Designing a minibinder against a phage ABA sandwich domain

This site asks a binder to cover exposed aromatic and aliphatic side chains while accommodating the lysines, arginine and glutamates scattered among them. Covering a nonpolar patch is usually favorable, but taking water away from a neighboring charge is costly unless it finds a partner. The target is a phage ABA sandwich domain-containing protein from Bacillales, and the binder has 77 residues in four helices.

Target sequence: MIRLDFKMVSLYSASNGDLYILPRGISKKWGGAIIDLELPHFLESGYTDQMLESDVKQVVDDWNVMEPSEELKPSVIEKVVKVKGYVKAVKNMKYVSLEWNVEEGYTVIPTINSGKNGFDHLEDESISCGINLGAGALAQAIRTAIALSK

Starting binder: DEEEEKLAKIFNKVLEELKGKEAYPILIKELKRGPDLEPEMVKVMSEILKDYPDLLDEEEKEIVQEFVDEFDEELER

Here is the predicted structure of the unmutated complex.
Amino acid sequence: MIRLDFKMVSLYSASNGDLYILPRGISKKWGGAIIDLELPHFLESGYTDQMLESDVKQVVDDWNVMEPSEELKPSVIEKVVKVKGYVKAVKNMKYVSLEWNVEEGYTVIPTINSGKNGFDHLEDESISCGINLGAGALAQAIRTAIALSK
Amino acid sequence: DEEEEKLAKIFNKVLEELKGKEAYPILIKELKRGPDLEPEMVKVMSEILKDYPDLLDEEEKEIVQEFVDEFDEELER
Repeated sequence: MIRLDFKMVSLYSASNGDLYILPRGISKKWGGAIIDLELPHFLESGYTDQMLESDVKQVVDDWNVMEPSEELKPSVIEKVVKVKGYVKAVKNMKYVSLEWNVEEGYTVIPTINSGKNGFDHLEDESISCGINLGAGALAQAIRTAIALSK
Repeated sequence: DEEEEKLAKIFNKVLEELKGKEAYPILIKELKRGPDLEPEMVKVMSEILKDYPDLLDEEEKEIVQEFVDEFDEELER
């Protein structure tokens, strides 16, 4: 059962500043787990606020547009960076979770890369952007969350 | 593949059996927010082997232990 009032996006920021923006969907096979879809967006380091906001909004619109791969491995980020093994593929990356719902608007959540243990969400550092954003506000929130991530 | 289908059945059984227990909200949060399923499943399955082993029969324990062990070995390659 899909909740139309909730959407999620994965953002992976590489150490060189390149950004991977991945839509997500709900997996029936894996107990309703939320899994990245193979519809990646890529922004080279130096991307503008306008490019970032444009791509993020497109990826939000791709929420649950298809069922995720039923295969446990490989993940989408492994395929995109062409590295076998999730932990190795994201070793030097930061992850930011972006969430949206109709009541709260956008929330951007920084994380800590804990290697084998995955990414730990820094809930107390979450950035609530609200429903009615001025131009550039979402991009600033994302950049702040990336800077807070480890 | 046949081993992955068995793992998925065990996983879904565990989630269903844990409904109403203290651990369930935490497990569901990890599954819904984790950026990749595999490390989250390793955490969940490791916790089940430790804290709720009676949910699994011996064959299921072997499948889960192999899954966890394979993940750890993969990191060392």

All structures and effects on binding here are predicted, not measured. Each step makes two replacements in the working design, the best binder so far, so neither replacement is tested alone.

Step 1. With E5S+L7K, predicted association with the target deteriorates sharply. Binder E5 gives up a salt bridge to target K29, and a lysine replaces a leucine at the edge of target W30 and L72. No reliable complex emerges, but the added positive charge plausibly sits badly near target K29.

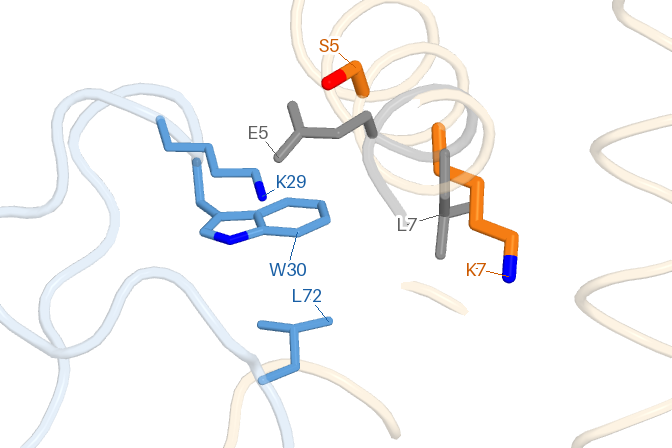
E5S+L7K beside target K29, W30 and L72, with old side chains gray, new ones orange and target residues blue. Here and below, any dashes link polar atoms that lie close in one sampled model; a bond that most other predictions lack is treated as absent in the text.

Step 2. F11D+E70S is a large predicted regression from the working design. Binder F11 rests on target W30, whereas binder E70 has no steady partner. The variant's placement is uncertain, though exchanging an aromatic ring for a carboxylate against tryptophan seems the likelier problem.

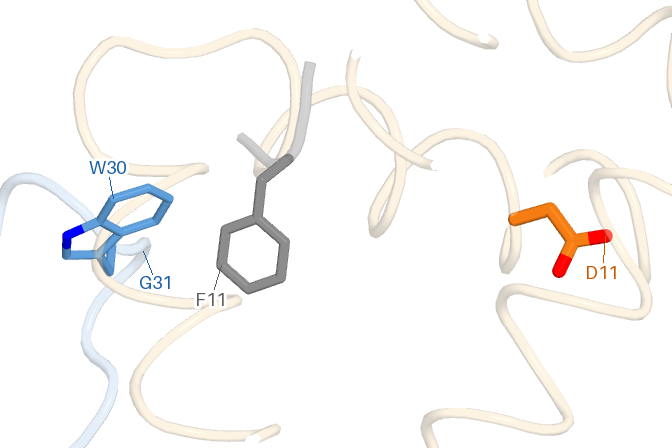
F11D, overlaid on the earlier pose, beside target W30 and G31.

Step 3. For R33N+D72Q, the computed call is far worse. Binder R33 normally pairs with target E99 and E123, and binder D72 with target K116. Neutral amides cannot supply those salt bridges, which may explain why no convincing arrangement appears.

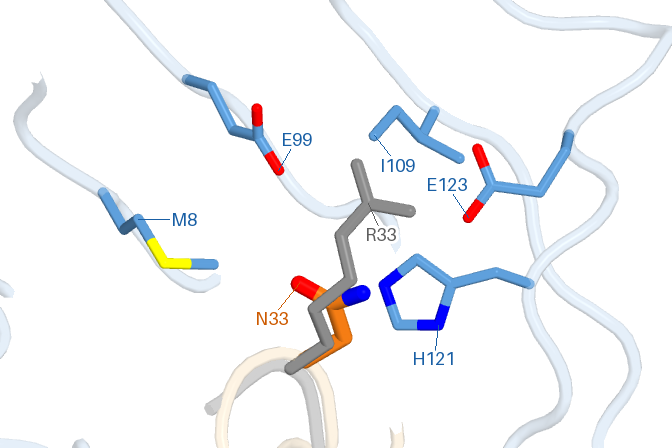
R33N among target E99, H121 and E123.

Step 4. L7F+R33I sends predicted binding far down. Binder L7 only grazes the target, so suspicion falls on position 33, where isoleucine has neither the reach nor the charge for the target's two glutamates. The new contacts cannot be read reliably.

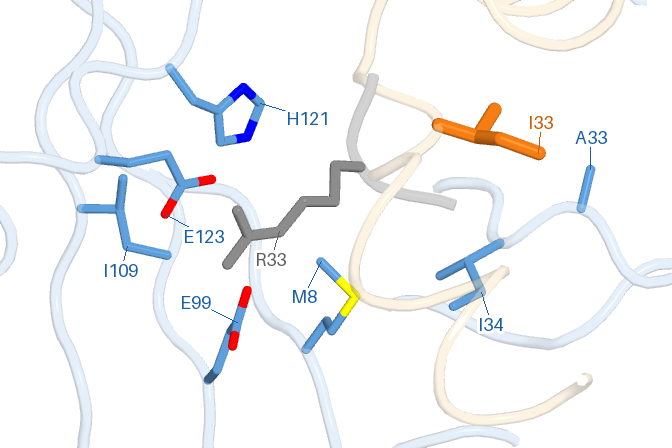
R33I near target I34, E99, H121 and E123.

Step 5. The expected effect of R33Q+D72R on affinity is strongly detrimental. Binder Q33 keeps the contacts with target H121 but loses both salt bridges, and R72 no longer engages target K116. Backbone hydrogen bonds from binder L31 and P35 also disappear. Holding target H121 is apparently not enough.

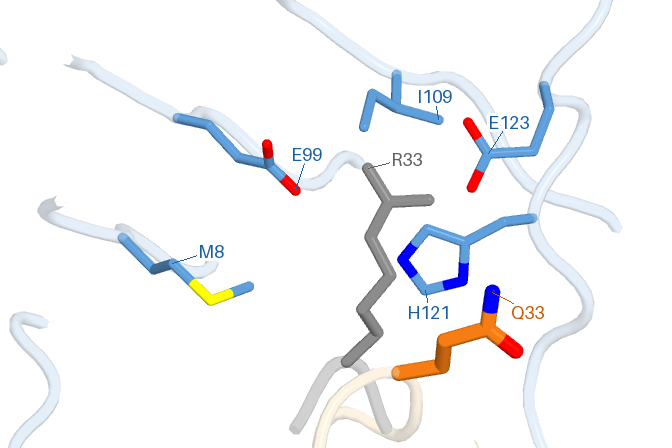
R33Q with target E99, H121 and E123.

Step 6. With L37W+D72Q, modelled association weakens greatly. Binder L37 nestles among target W30, I35 and L72, where tryptophan may be too bulky. The charge pairing with target K116 is removed as well, and the variant finds no dependable position.

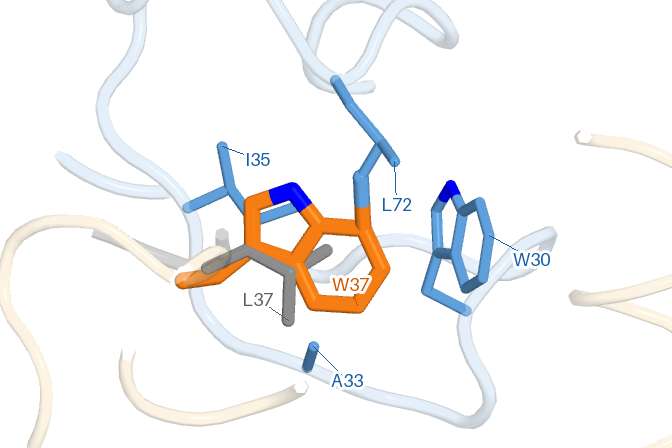
L37W among target W30, A33, I35 and L72.

Step 7. P35A+F67L marks a steep predicted regression. Binder P35 lies against target Y95 and F119, and F67 against target L72. Both replacements shrink nonpolar side chains and could loosen the fit, although the resulting structure is too uncertain to show it.

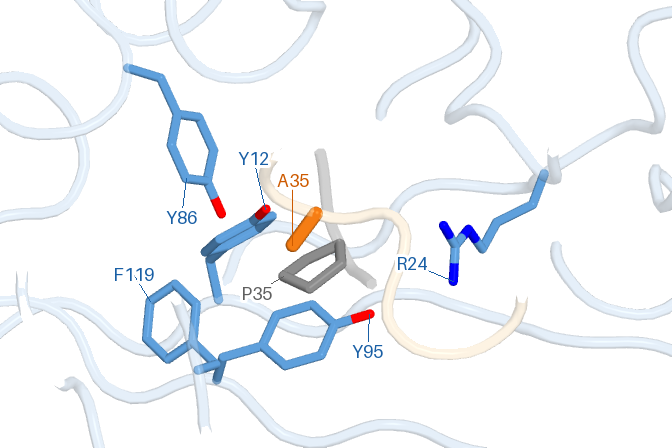
P35A near target R24, Y95 and F119.

Step 8. The prediction for G34Q+P35F is far worse. Both original loop residues hydrogen-bond through their backbone to target R24. Glycine and proline favor unusual backbone geometry, so replacing them may distort the turn, and no clear binding mode remains.

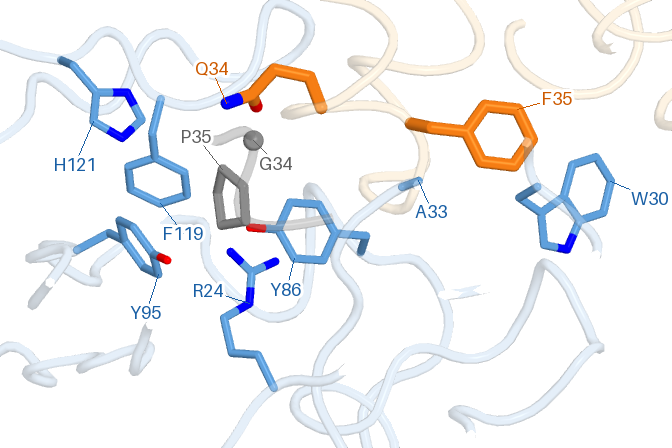
G34Q+P35F, overlaid on the earlier pose, near target R24, Y95 and F119.

Step 9. A8E+F71W brings predicted binding down. Binder E8 gains a salt bridge to target K29, but binder E5 loses its own, suggesting a mere exchange of partners. At position 71, the larger ring contacts target V87 instead of K116.

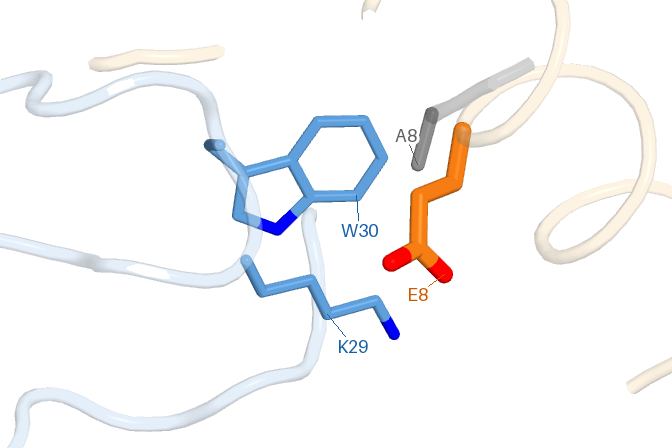
A8E beside target K29 and W30.

Step 10. P35R+F71I is expected to be very detrimental to affinity. Arginine removes the proline ring from target Y95 and F119 and may repel target R24, while isoleucine replaces the ring lying on target K116. Without a trustworthy complex, these explanations stay tentative.

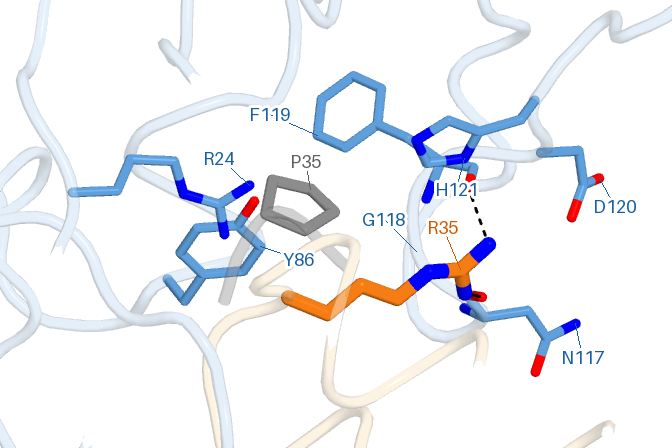
P35R near target R24, Y86 and F119.

Step 11. With N12D+E74P, computed association deteriorates badly. Binder N12 hydrogen-bonds to the backbone of target K29 and G31, and aspartate lacks its donor group. Proline removes a salt bridge to target K73 and may disrupt helix 4. The variant cannot be placed with confidence.

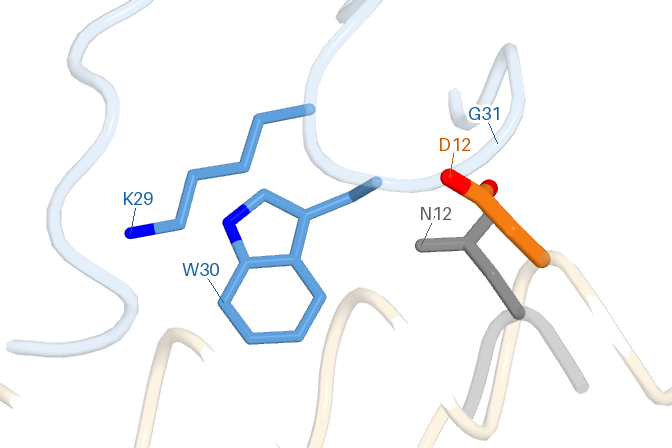
N12D alongside target K29, W30 and G31.

Step 12. E38W+L75Q registers as a predicted regression. Binder W38 still touches target L72 and K73 but forms no salt bridge, and Q75 keeps target V87 while losing K116. Binder E70 picks up target K73, apparently without compensating, and binder P35 loses its bond to target R24.

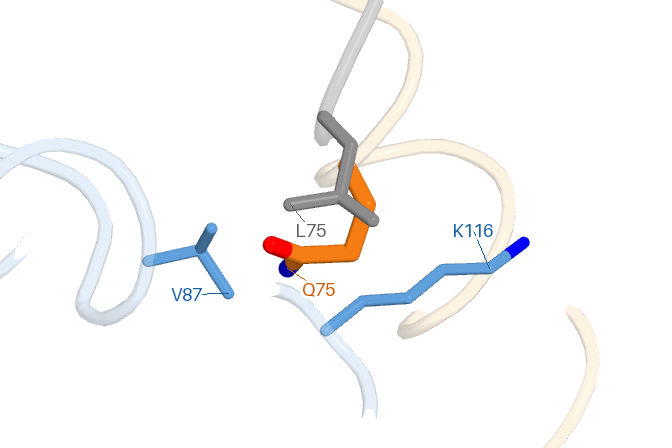
L75Q beside target V87 and K116.

Step 13. For E4V+F71M, the modelled verdict is far worse. Binder E4 pairs with target K29 and hydrogen-bonds to the backbone of target L72, and valine can do neither. Losing the ring at binder position 71 may also matter, but the complex is too poorly defined to tell.

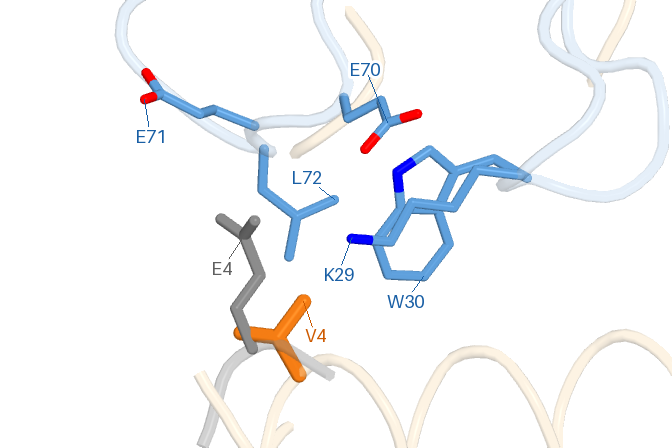
E4V near target K29, W30, E71 and L72.

Step 14. I28M+D36N moves predicted binding up. Binder D36 sits near the like charge of target E78, and asparagine plausibly eases that repulsion while preserving contact with target Y86, although binder E38 now approaches the same glutamate. Binder M28 brushes target G31, where isoleucine had no steady contact. Both replacements enter the working design.

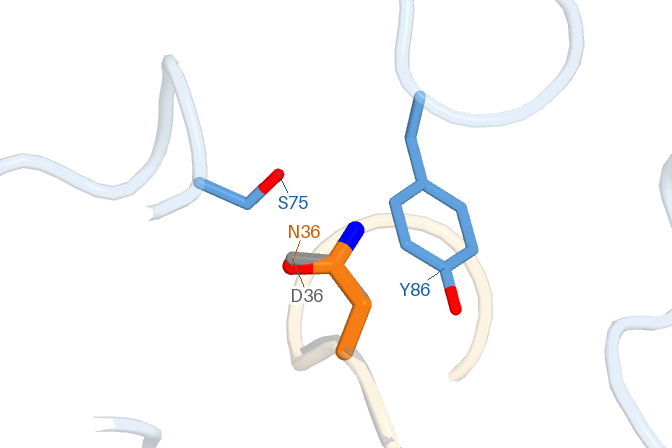
D36N beside target S75 and Y86.

Step 15. The expected effect of K43R+R77I on affinity is detrimental. Binder R43 retains the hydrogen bond to the backbone of target N117 but loses lysine's packing there, and I77 gives up a glancing contact with target K88. These small losses may add up.

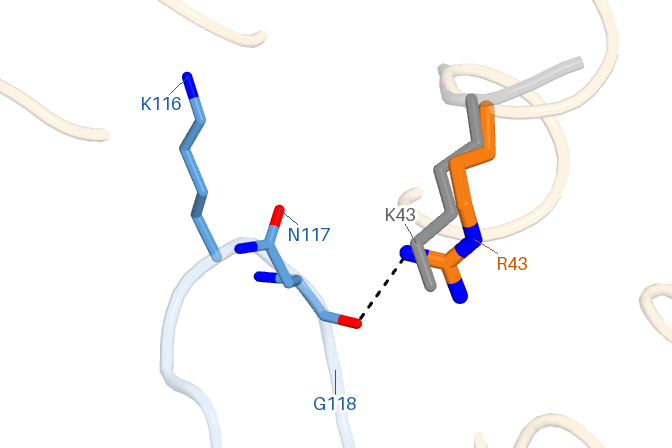
K43R near target K116, N117 and G118.

Step 16. With E70P+F71Y, predicted association declines. In the working design binder E70 pairs with target K73, and proline removes that bridge while probably straining helix 4. Binder F71 lightly contacts target V87 and K116, and tyrosine reaches only the latter.

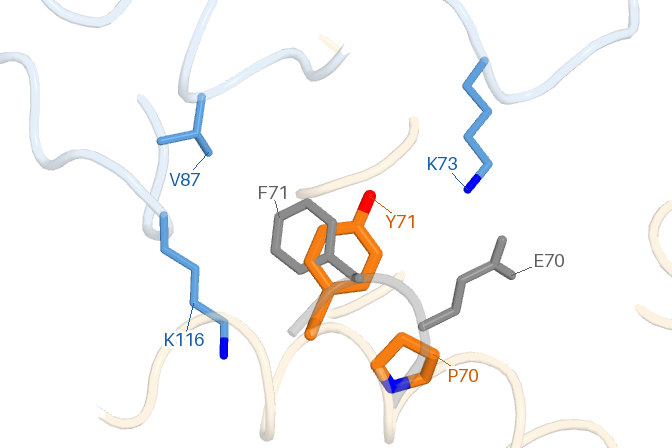
E70P+F71Y with target K73, V87 and K116.

Step 17. E4D+I26E is a predicted improvement on the working design. The shorter binder D4 keeps its charge but loses the salt bridge to target K29 and hydrogen bond to target L72, while position 26 has no steady contact before or after. Binder L7, L37 and E38 gain packing on target W30, A33 and K73, respectively, as some contacts with target I34 and I35 go. These exchanges do not clearly explain the gain. Both replacements are carried forward.

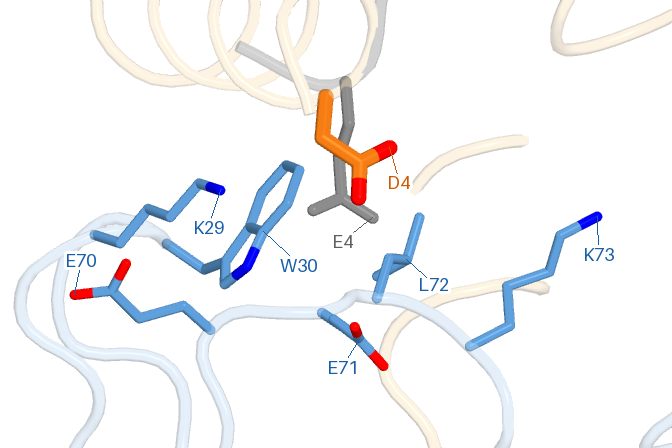
E4D near target K29, W30, E71 and L72.

Step 18. The computed call on V14A+F71Y is worse. Binder Y71 trades packing against target V87 and K116 for a hydrogen bond to the latter's backbone, perhaps a poor bargain. Binder V14 has no steady target contact, so any effect of alanine may act through the binder's fold.

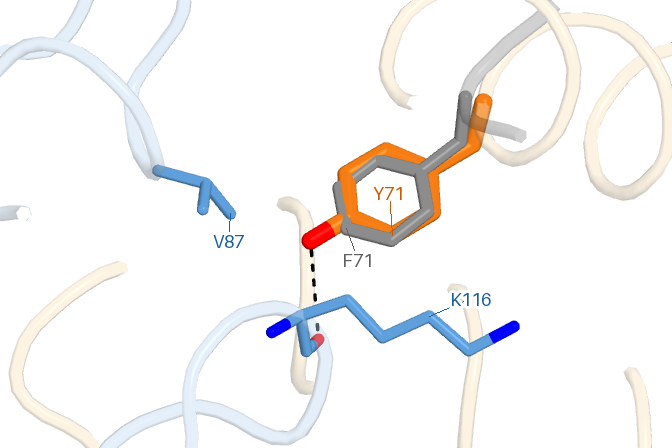
F71Y beside target V87 and K116.

Step 19. L37A+E38N takes predicted binding far below the working design. Binder L37 touches target W30, A33 and L72, whereas alanine contacts target Y86 instead. Binder N38 stays against target K73 without the salt bridge. Helix 3 thus seems to lose a hydrophobic anchor and a charge pair together.

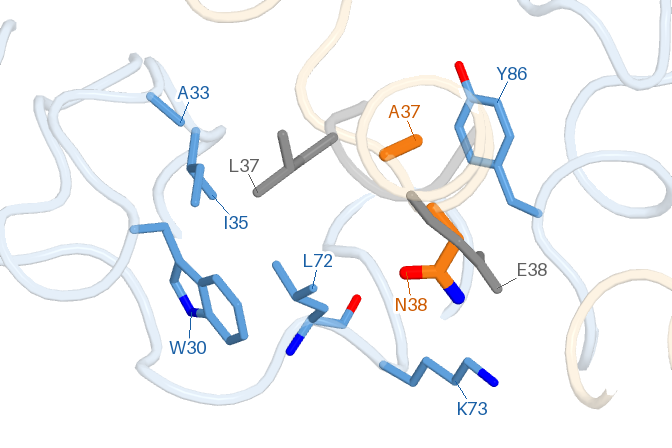
L37A+E38N among target W30, A33, L72, K73 and Y86.

The best design overall comes from step 17 and carries E4D+I26E+I28M+D36N. It is predicted to bind far better than the start, with a confidently modelled interface.

Final binder: DEEDEKLAKIFNKVLEELKGKEAYPELMKELKRGPNLEPEMVKVMSEILKDYPDLLDEEEKEIVQEFVDEFDEELER

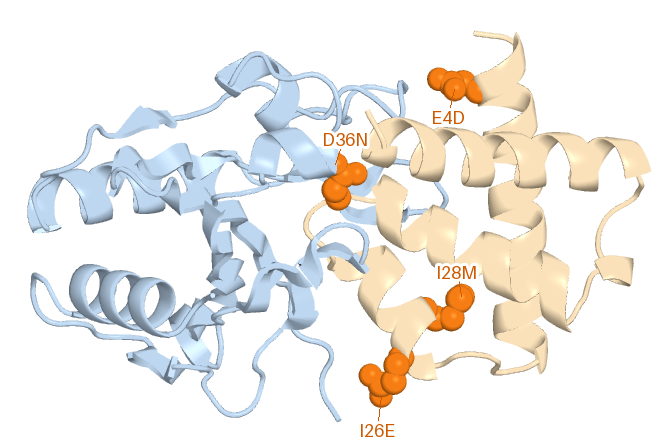
The final complex, with the target pale blue, the binder pale orange and the side chains of E4D+I26E+I28M+D36N as orange spheres.

The predictions favor a binder that covers target W30 and L72 with well-fitted nonpolar side chains, notably F11, L37, M41 and F67, and lays F71 and L75 against target V87 and K116. They favor keeping the binder's G34–P35 turn at target R24, Y95 and F119, and the N12 amide against the target backbone. The preferred charges are complementary: binder R33 for target E99 and E123, E38 and E74 for target K73, and D72 for target K116. A neutral amide appears to suit binder position 36, near target E78, and a short acid is accommodated at position 4. Although paired replacements leave individual contributions uncertain, the predictions argue against neutralizing R33, greatly resizing L37, replacing F71, altering the turn or putting proline into helix 4.